User: The target is Pentatricopeptide repeat domain-containing protein 1.

Target sequence: MIVRNRWHDRPFFRLLLFGRLHSSVQDSSDLTKRVCKIMMSCPKTRLDTVLDQSGIRVSEEVVEKVLERFENAGMLAHRFFEWAGKQRNYEHTVRAYHTMIESMAKIRQYEIMWDLVNAMRGKGMLNIETFLHHHEEVRAGTEGG

Starting minibinder: MSEAERIKEEIREAVKDVTDIKAAFDAIRRVLTKHGISFAELFTKYGMADFMQELPEEVEKRQ

Expert: All structures and outcomes here are computed predictions about the binding interface, not measurements.

User: In the first trial, do the binder changes F39->W and A49->P reduce its predicted affinity?

Expert: Yes, sharply, so the starting design remains the parent for the next trial. In helix 3, W39 reaches target I101 but loses Y110. In helix 4, P49 loses alanine's backbone hydrogen bond to target R121. The binder shifts, and its F43 leaves target M113 and W114. Either tryptophan's bulk or proline's constrained backbone could be responsible.

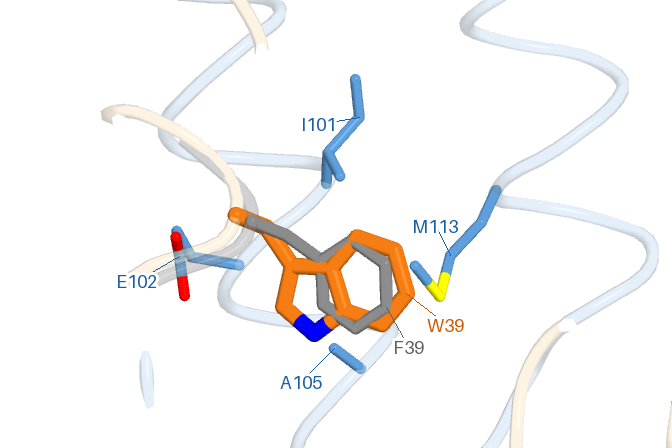
F39->W near target I101, E102, A105 and M113, with the old binder laid onto the new pose, the old side chain gray, the new orange and target residues blue. In every panel, a dashed line is a polar contact in that particular model; the text follows the consensus of the predictions, so the two can differ.

User: Are F39->E, A40->H and Q53->H expected to increase affinity?

Expert: No; a large decrease is expected, and no reliable binding pose emerges. The parent's F39 rests against target A105, Y110 and M113, a largely nonpolar patch that probably disfavors a charge, though either histidine may also contribute.

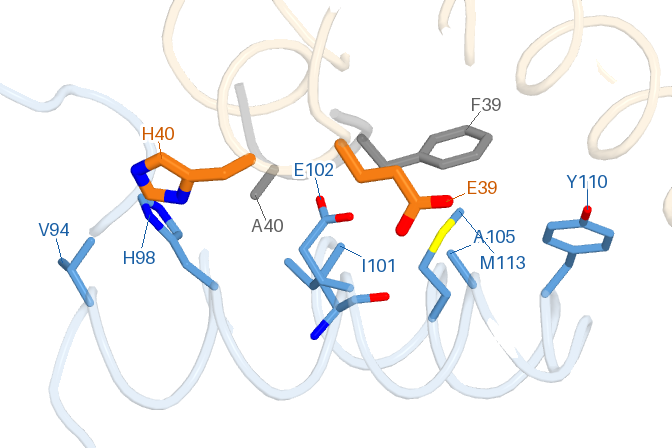
F39->E and A40->H laid onto the parent's pose, near target H98, E102, A105, Y110 and M113.

User: Is the predicted effect of D26->G and T44->I on affinity enhancing, neutral or detrimental?

Expert: Neutral, so the parent stays. In helix 2, G26 gives up a salt bridge to target R108 and a hydrogen bond to Y110. In helix 3, I44 keeps target H98 and adds V94 and M120 as the pose shifts. New nonpolar contact may offset the polar losses.

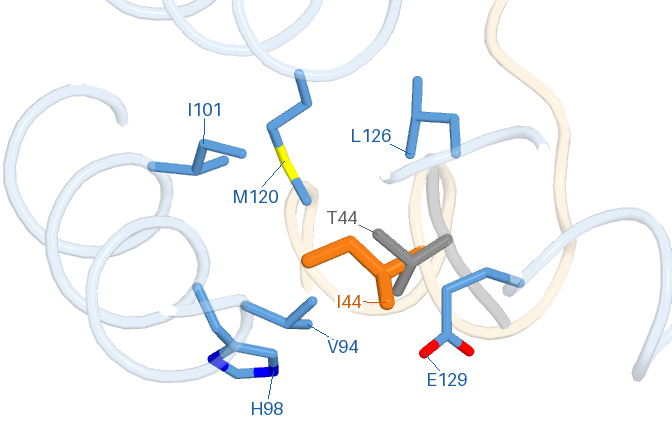
T44->I near target V94, H98 and M120, with the old binder laid onto the new pose.

User: Do K22->G, F43->H and D50->E reduce the modelled affinity?

Expert: Yes, greatly, and the binder cannot be placed with confidence. In the parent, F43 of helix 3 lies against target M113, W114 and V117. Histidine is probably too polar for that surface, and glycine may also destabilize helix 2.

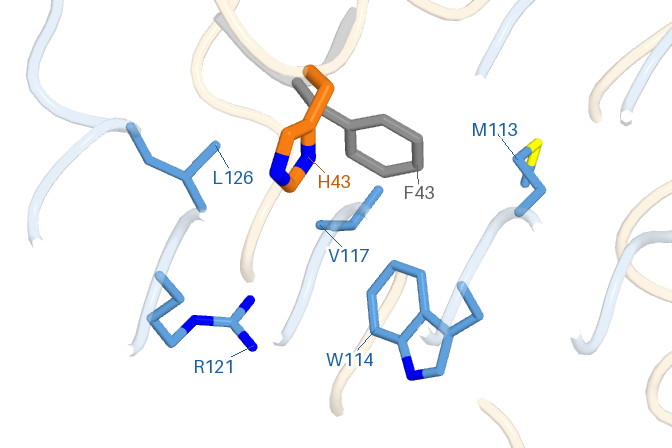
F43->H laid onto the parent's pose, near target M113, W114 and V117.

User: Are F39->L and Q53->R expected to raise affinity?

Expert: No; a steep drop is expected, with no dependable pose. Leucine removes the ring that meets target A105, Y110 and M113, while arginine puts a positive charge near target R121. Either could hurt.

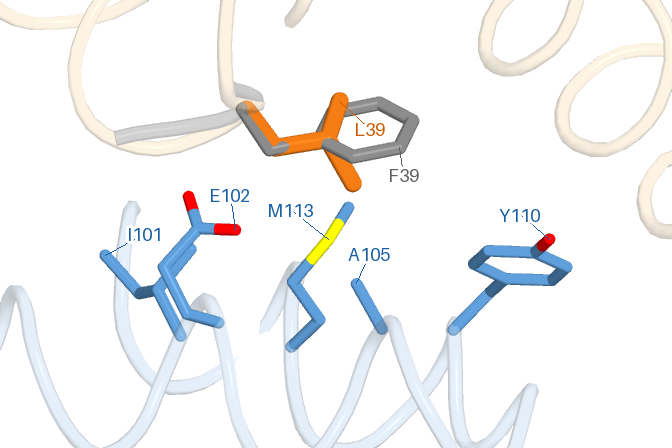
F39->L laid onto the parent's pose, near target A105, Y110 and M113.

User: How would you classify the predicted effect of D26->E and T44->A?

Expert: Detrimental. E26 preserves aspartate's bonds to target R108 and Y110, but A44 only grazes target H98, where threonine makes firm contact. Binder F43 also loses target M113. The thinner packing is a plausible cause.

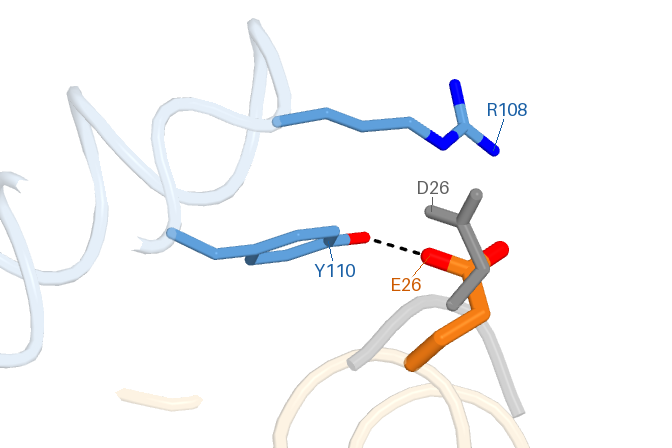
D26->E beside target R108 and Y110.

User: Do A40->V and A49->V reduce predicted affinity?

Expert: No, they raise it, and this becomes the parent. In helix 3, V40 keeps target H98 and E102 and adds I101. V49 trades a backbone hydrogen bond to target R121 for packing against V117 and R121, and binder Q53 settles against target W114. The valines probably fill space that alanine leaves empty.

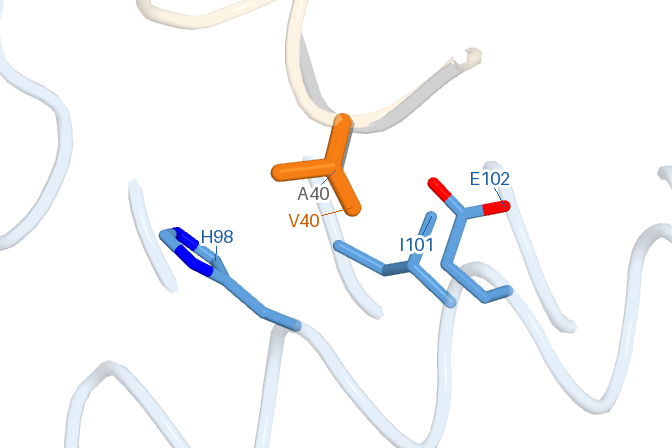
A40->V near target H98, I101 and E102, with the old binder laid onto the new pose.

User: Is an increase in affinity expected from K8->Y, V40->T and T44->N?

Expert: No; a decrease is expected. Position 8 in helix 1 stays off the interface. T40 adds a hydrogen bond to target E102, and N44 bonds to target H98 and the N127 backbone. However, binder S38 loses its bond to E102, and binder F43 loses target M113. The new polar bonds may not repay the cost of shedding water.

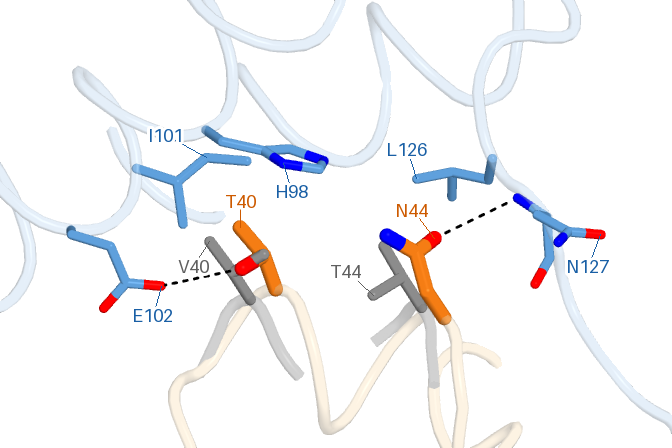
V40->T and T44->N near target H98, I101, E102 and N127.

User: Are F25->Y, V49->I and D50->S predicted to be enhancing, neutral or detrimental?

Expert: Neutral, and they are not kept. In helix 2, Y25 holds target Y110 but exchanges contact with M113 for a hydrogen bond to W114. I49 meets target W114 and V117 instead of V117 and R121. S50 drops the salt bridge to target R121, which seems dispensable in this combination.

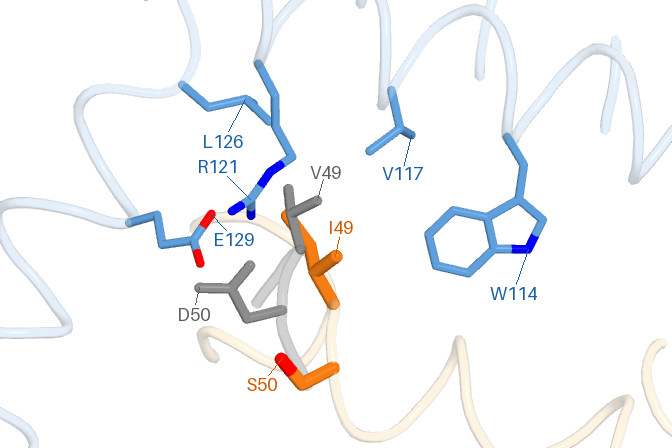
V49->I and D50->S near target W114, V117 and R121.

User: Do S38->R and F43->T lower the computed affinity?

Expert: Yes, severely, leaving no trustworthy pose. The parent's loop residue S38 hydrogen bonds to target E102, and arginine may be too long there despite its complementary charge. Threonine probably cannot cover target M113, W114 and V117 as phenylalanine does.

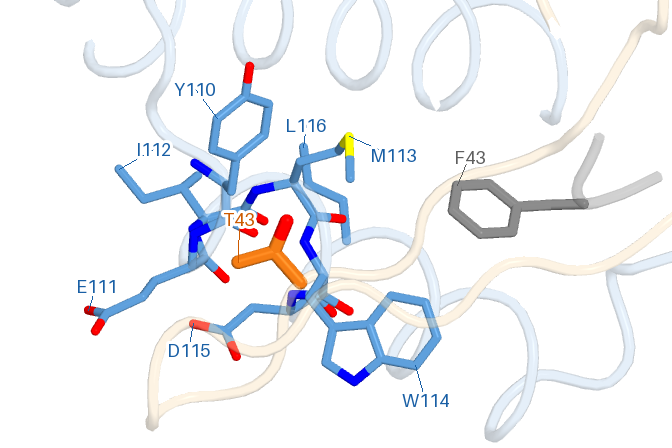
F43->T laid onto the parent's pose, near target Y110, M113 and W114.

User: Are S2->T, M52->V and E58->A expected to increase affinity?

Expert: Yes, an increase is expected, and all three enter the parent. In helix 4, V52 touches target W114 just as methionine does, while binder positions 2 and 58 make no lasting contact. Binder R29 no longer sits close to target R108, which may ease repulsion, but the contacts do not clearly explain the gain.

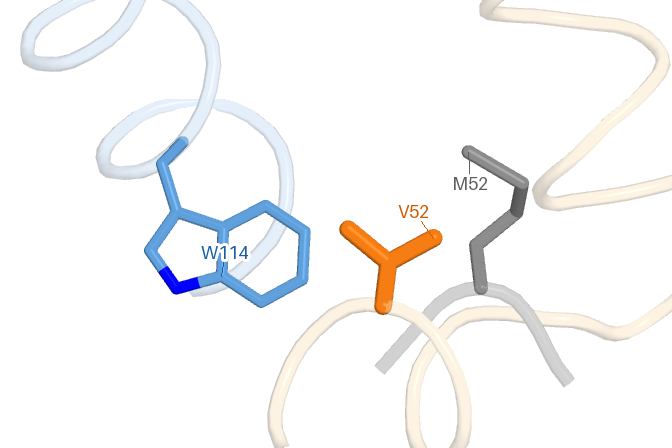
M52->V beside target W114.

User: How do the predictions classify K22->Y, F39->L and F43->L?

Expert: As detrimental. In helix 2, Y22 keeps target Y110 and removes a like charge near R108. But the pose moves, L39 loses target A105 and Y110, and L43 loses target M113. Leucines seem to cover this patch less well than the rings.

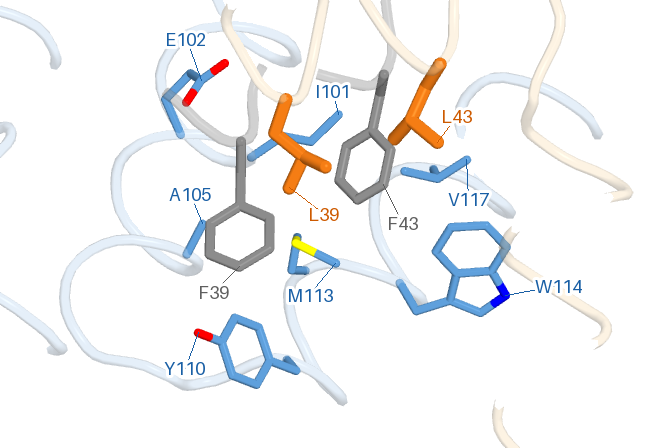
F39->L and F43->L near target A105, Y110, M113, W114 and V117.

User: Do F25->M and G47->E reduce predicted affinity?

Expert: No, they leave it about as it is, and the parent stands. M25 contacts target Y110 and W114 instead of Y110 and M113, so a flexible nonpolar chain appears an adequate substitute. Binder loop position 47 has no steady contact either way.

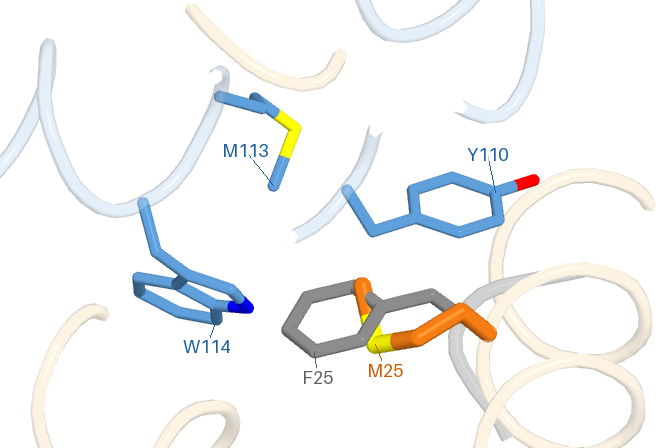
F25->M near target Y110, M113 and W114.

User: Are F25->M, R29->L and F39->M expected to strengthen binding?

Expert: No; little change is expected, so none is kept. In a shifted pose, M25 spans target Y110, M113 and W114, while M39 retains target A105 and M113 but loses Y110. In helix 2, L29 swaps a hydrogen bond to the target's A105 backbone for packing against Y110, possibly compensating.

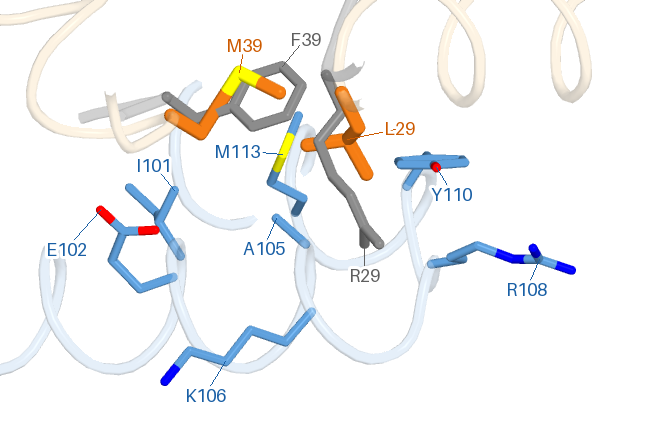
F39->M and R29->L near target A105, Y110 and M113.

User: Is the modelled effect of I21->P and S38->T enhancing, neutral or detrimental?

Expert: Enhancing, and both are carried forward. T38 keeps serine's hydrogen bond to target E102 and also packs against it, plausibly through its extra methyl group. Position 21 in helix 2 makes no steady target contact before or after.

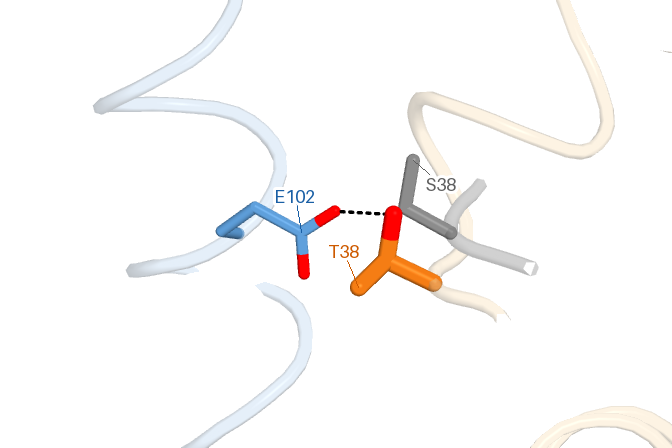
S38->T beside target E102.

User: Do P21->I and R29->A reduce the computed affinity?

Expert: No, it stays about level, and the parent is unchanged. I21 remains off the interface, and A29 loses arginine's hydrogen bond to the target's A105 backbone. Binder F25 also loses target W114, and binder T38 loses target E102. The contacts do not explain why this costs so little.

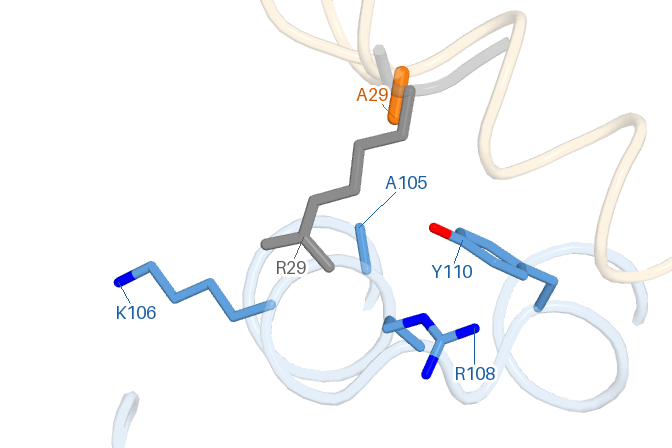
R29->A near target A105, R108 and Y110.

User: Are Q53->E and P56->I expected to increase affinity?

Expert: Yes, a gain is expected, and both join the parent. E53 stays against target W114 and turns glutamine's hydrogen bond with target R121 into a salt bridge. I56 makes no steady contact, but replacing proline may stabilize helix 4, where both changes sit. Either could contribute.

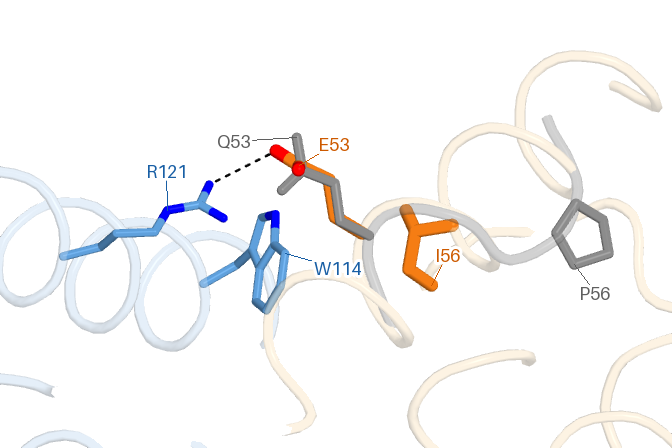
Q53->E and P56->I, with target W114 and R121.

User: How would you classify the predicted effect of F25->I and V40->I?

Expert: Strongly detrimental. I25 keeps target Y110 but loses M113 and W114, and I40 loses the backbone hydrogen bond to target E102. Binder T38 loses its own bond to E102, while binder F39 and F43 leave target Y110 and M113, respectively. Isoleucine may reach too little at 25 or crowd position 40.

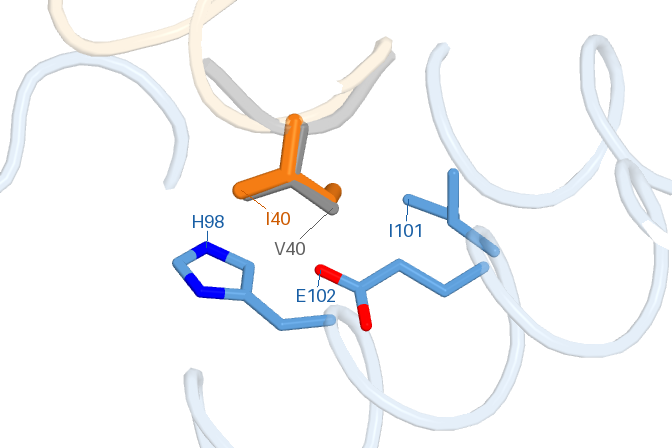
V40->I near target H98, I101 and E102.

User: Which design is best overall?

Expert: The parent carrying S2->T, I21->P, S38->T, A40->V, A49->V, M52->V, Q53->E, P56->I and E58->A. It is predicted to bind far better than the start, with a confidently modelled interface.

Final sequence: MTEAERIKEEIREAVKDVTDPKAAFDAIRRVLTKHGITFVELFTKYGMVDFVEELIEAVEKRQ

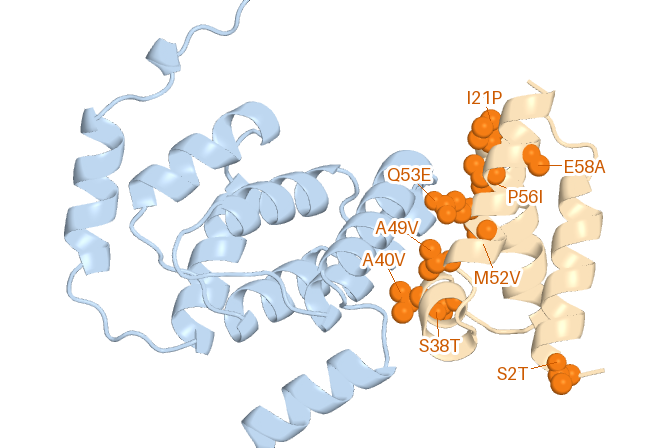
The whole final complex, with the target pale blue, the binder pale orange and side chains that differ from the start as orange spheres.

User: What does this target want from a binder?

Expert: The predictions favor nonpolar cover over target A105, Y110, M113, W114 and V117, supplied by binder F25, F39 and F43. Methionine or tyrosine is tolerated at 25, and methionine at 39. Around these rings, they favor compact valines at binder positions 40, 49 and 52.

At the polar edges, they favor binder T38 and the backbone of 39 and 40 bonding to target E102, and binder E53 pairing with target R121. Binder D26, R29 and D50 add polar bonds, but each can be lost in some combination at little predicted cost.

The choices to avoid are polar residues or leucine at 39 and 43, tryptophan at 39 with proline at 49, and isoleucine at both 25 and 40. Because every trial combines changes, these preferences for individual positions remain inferences.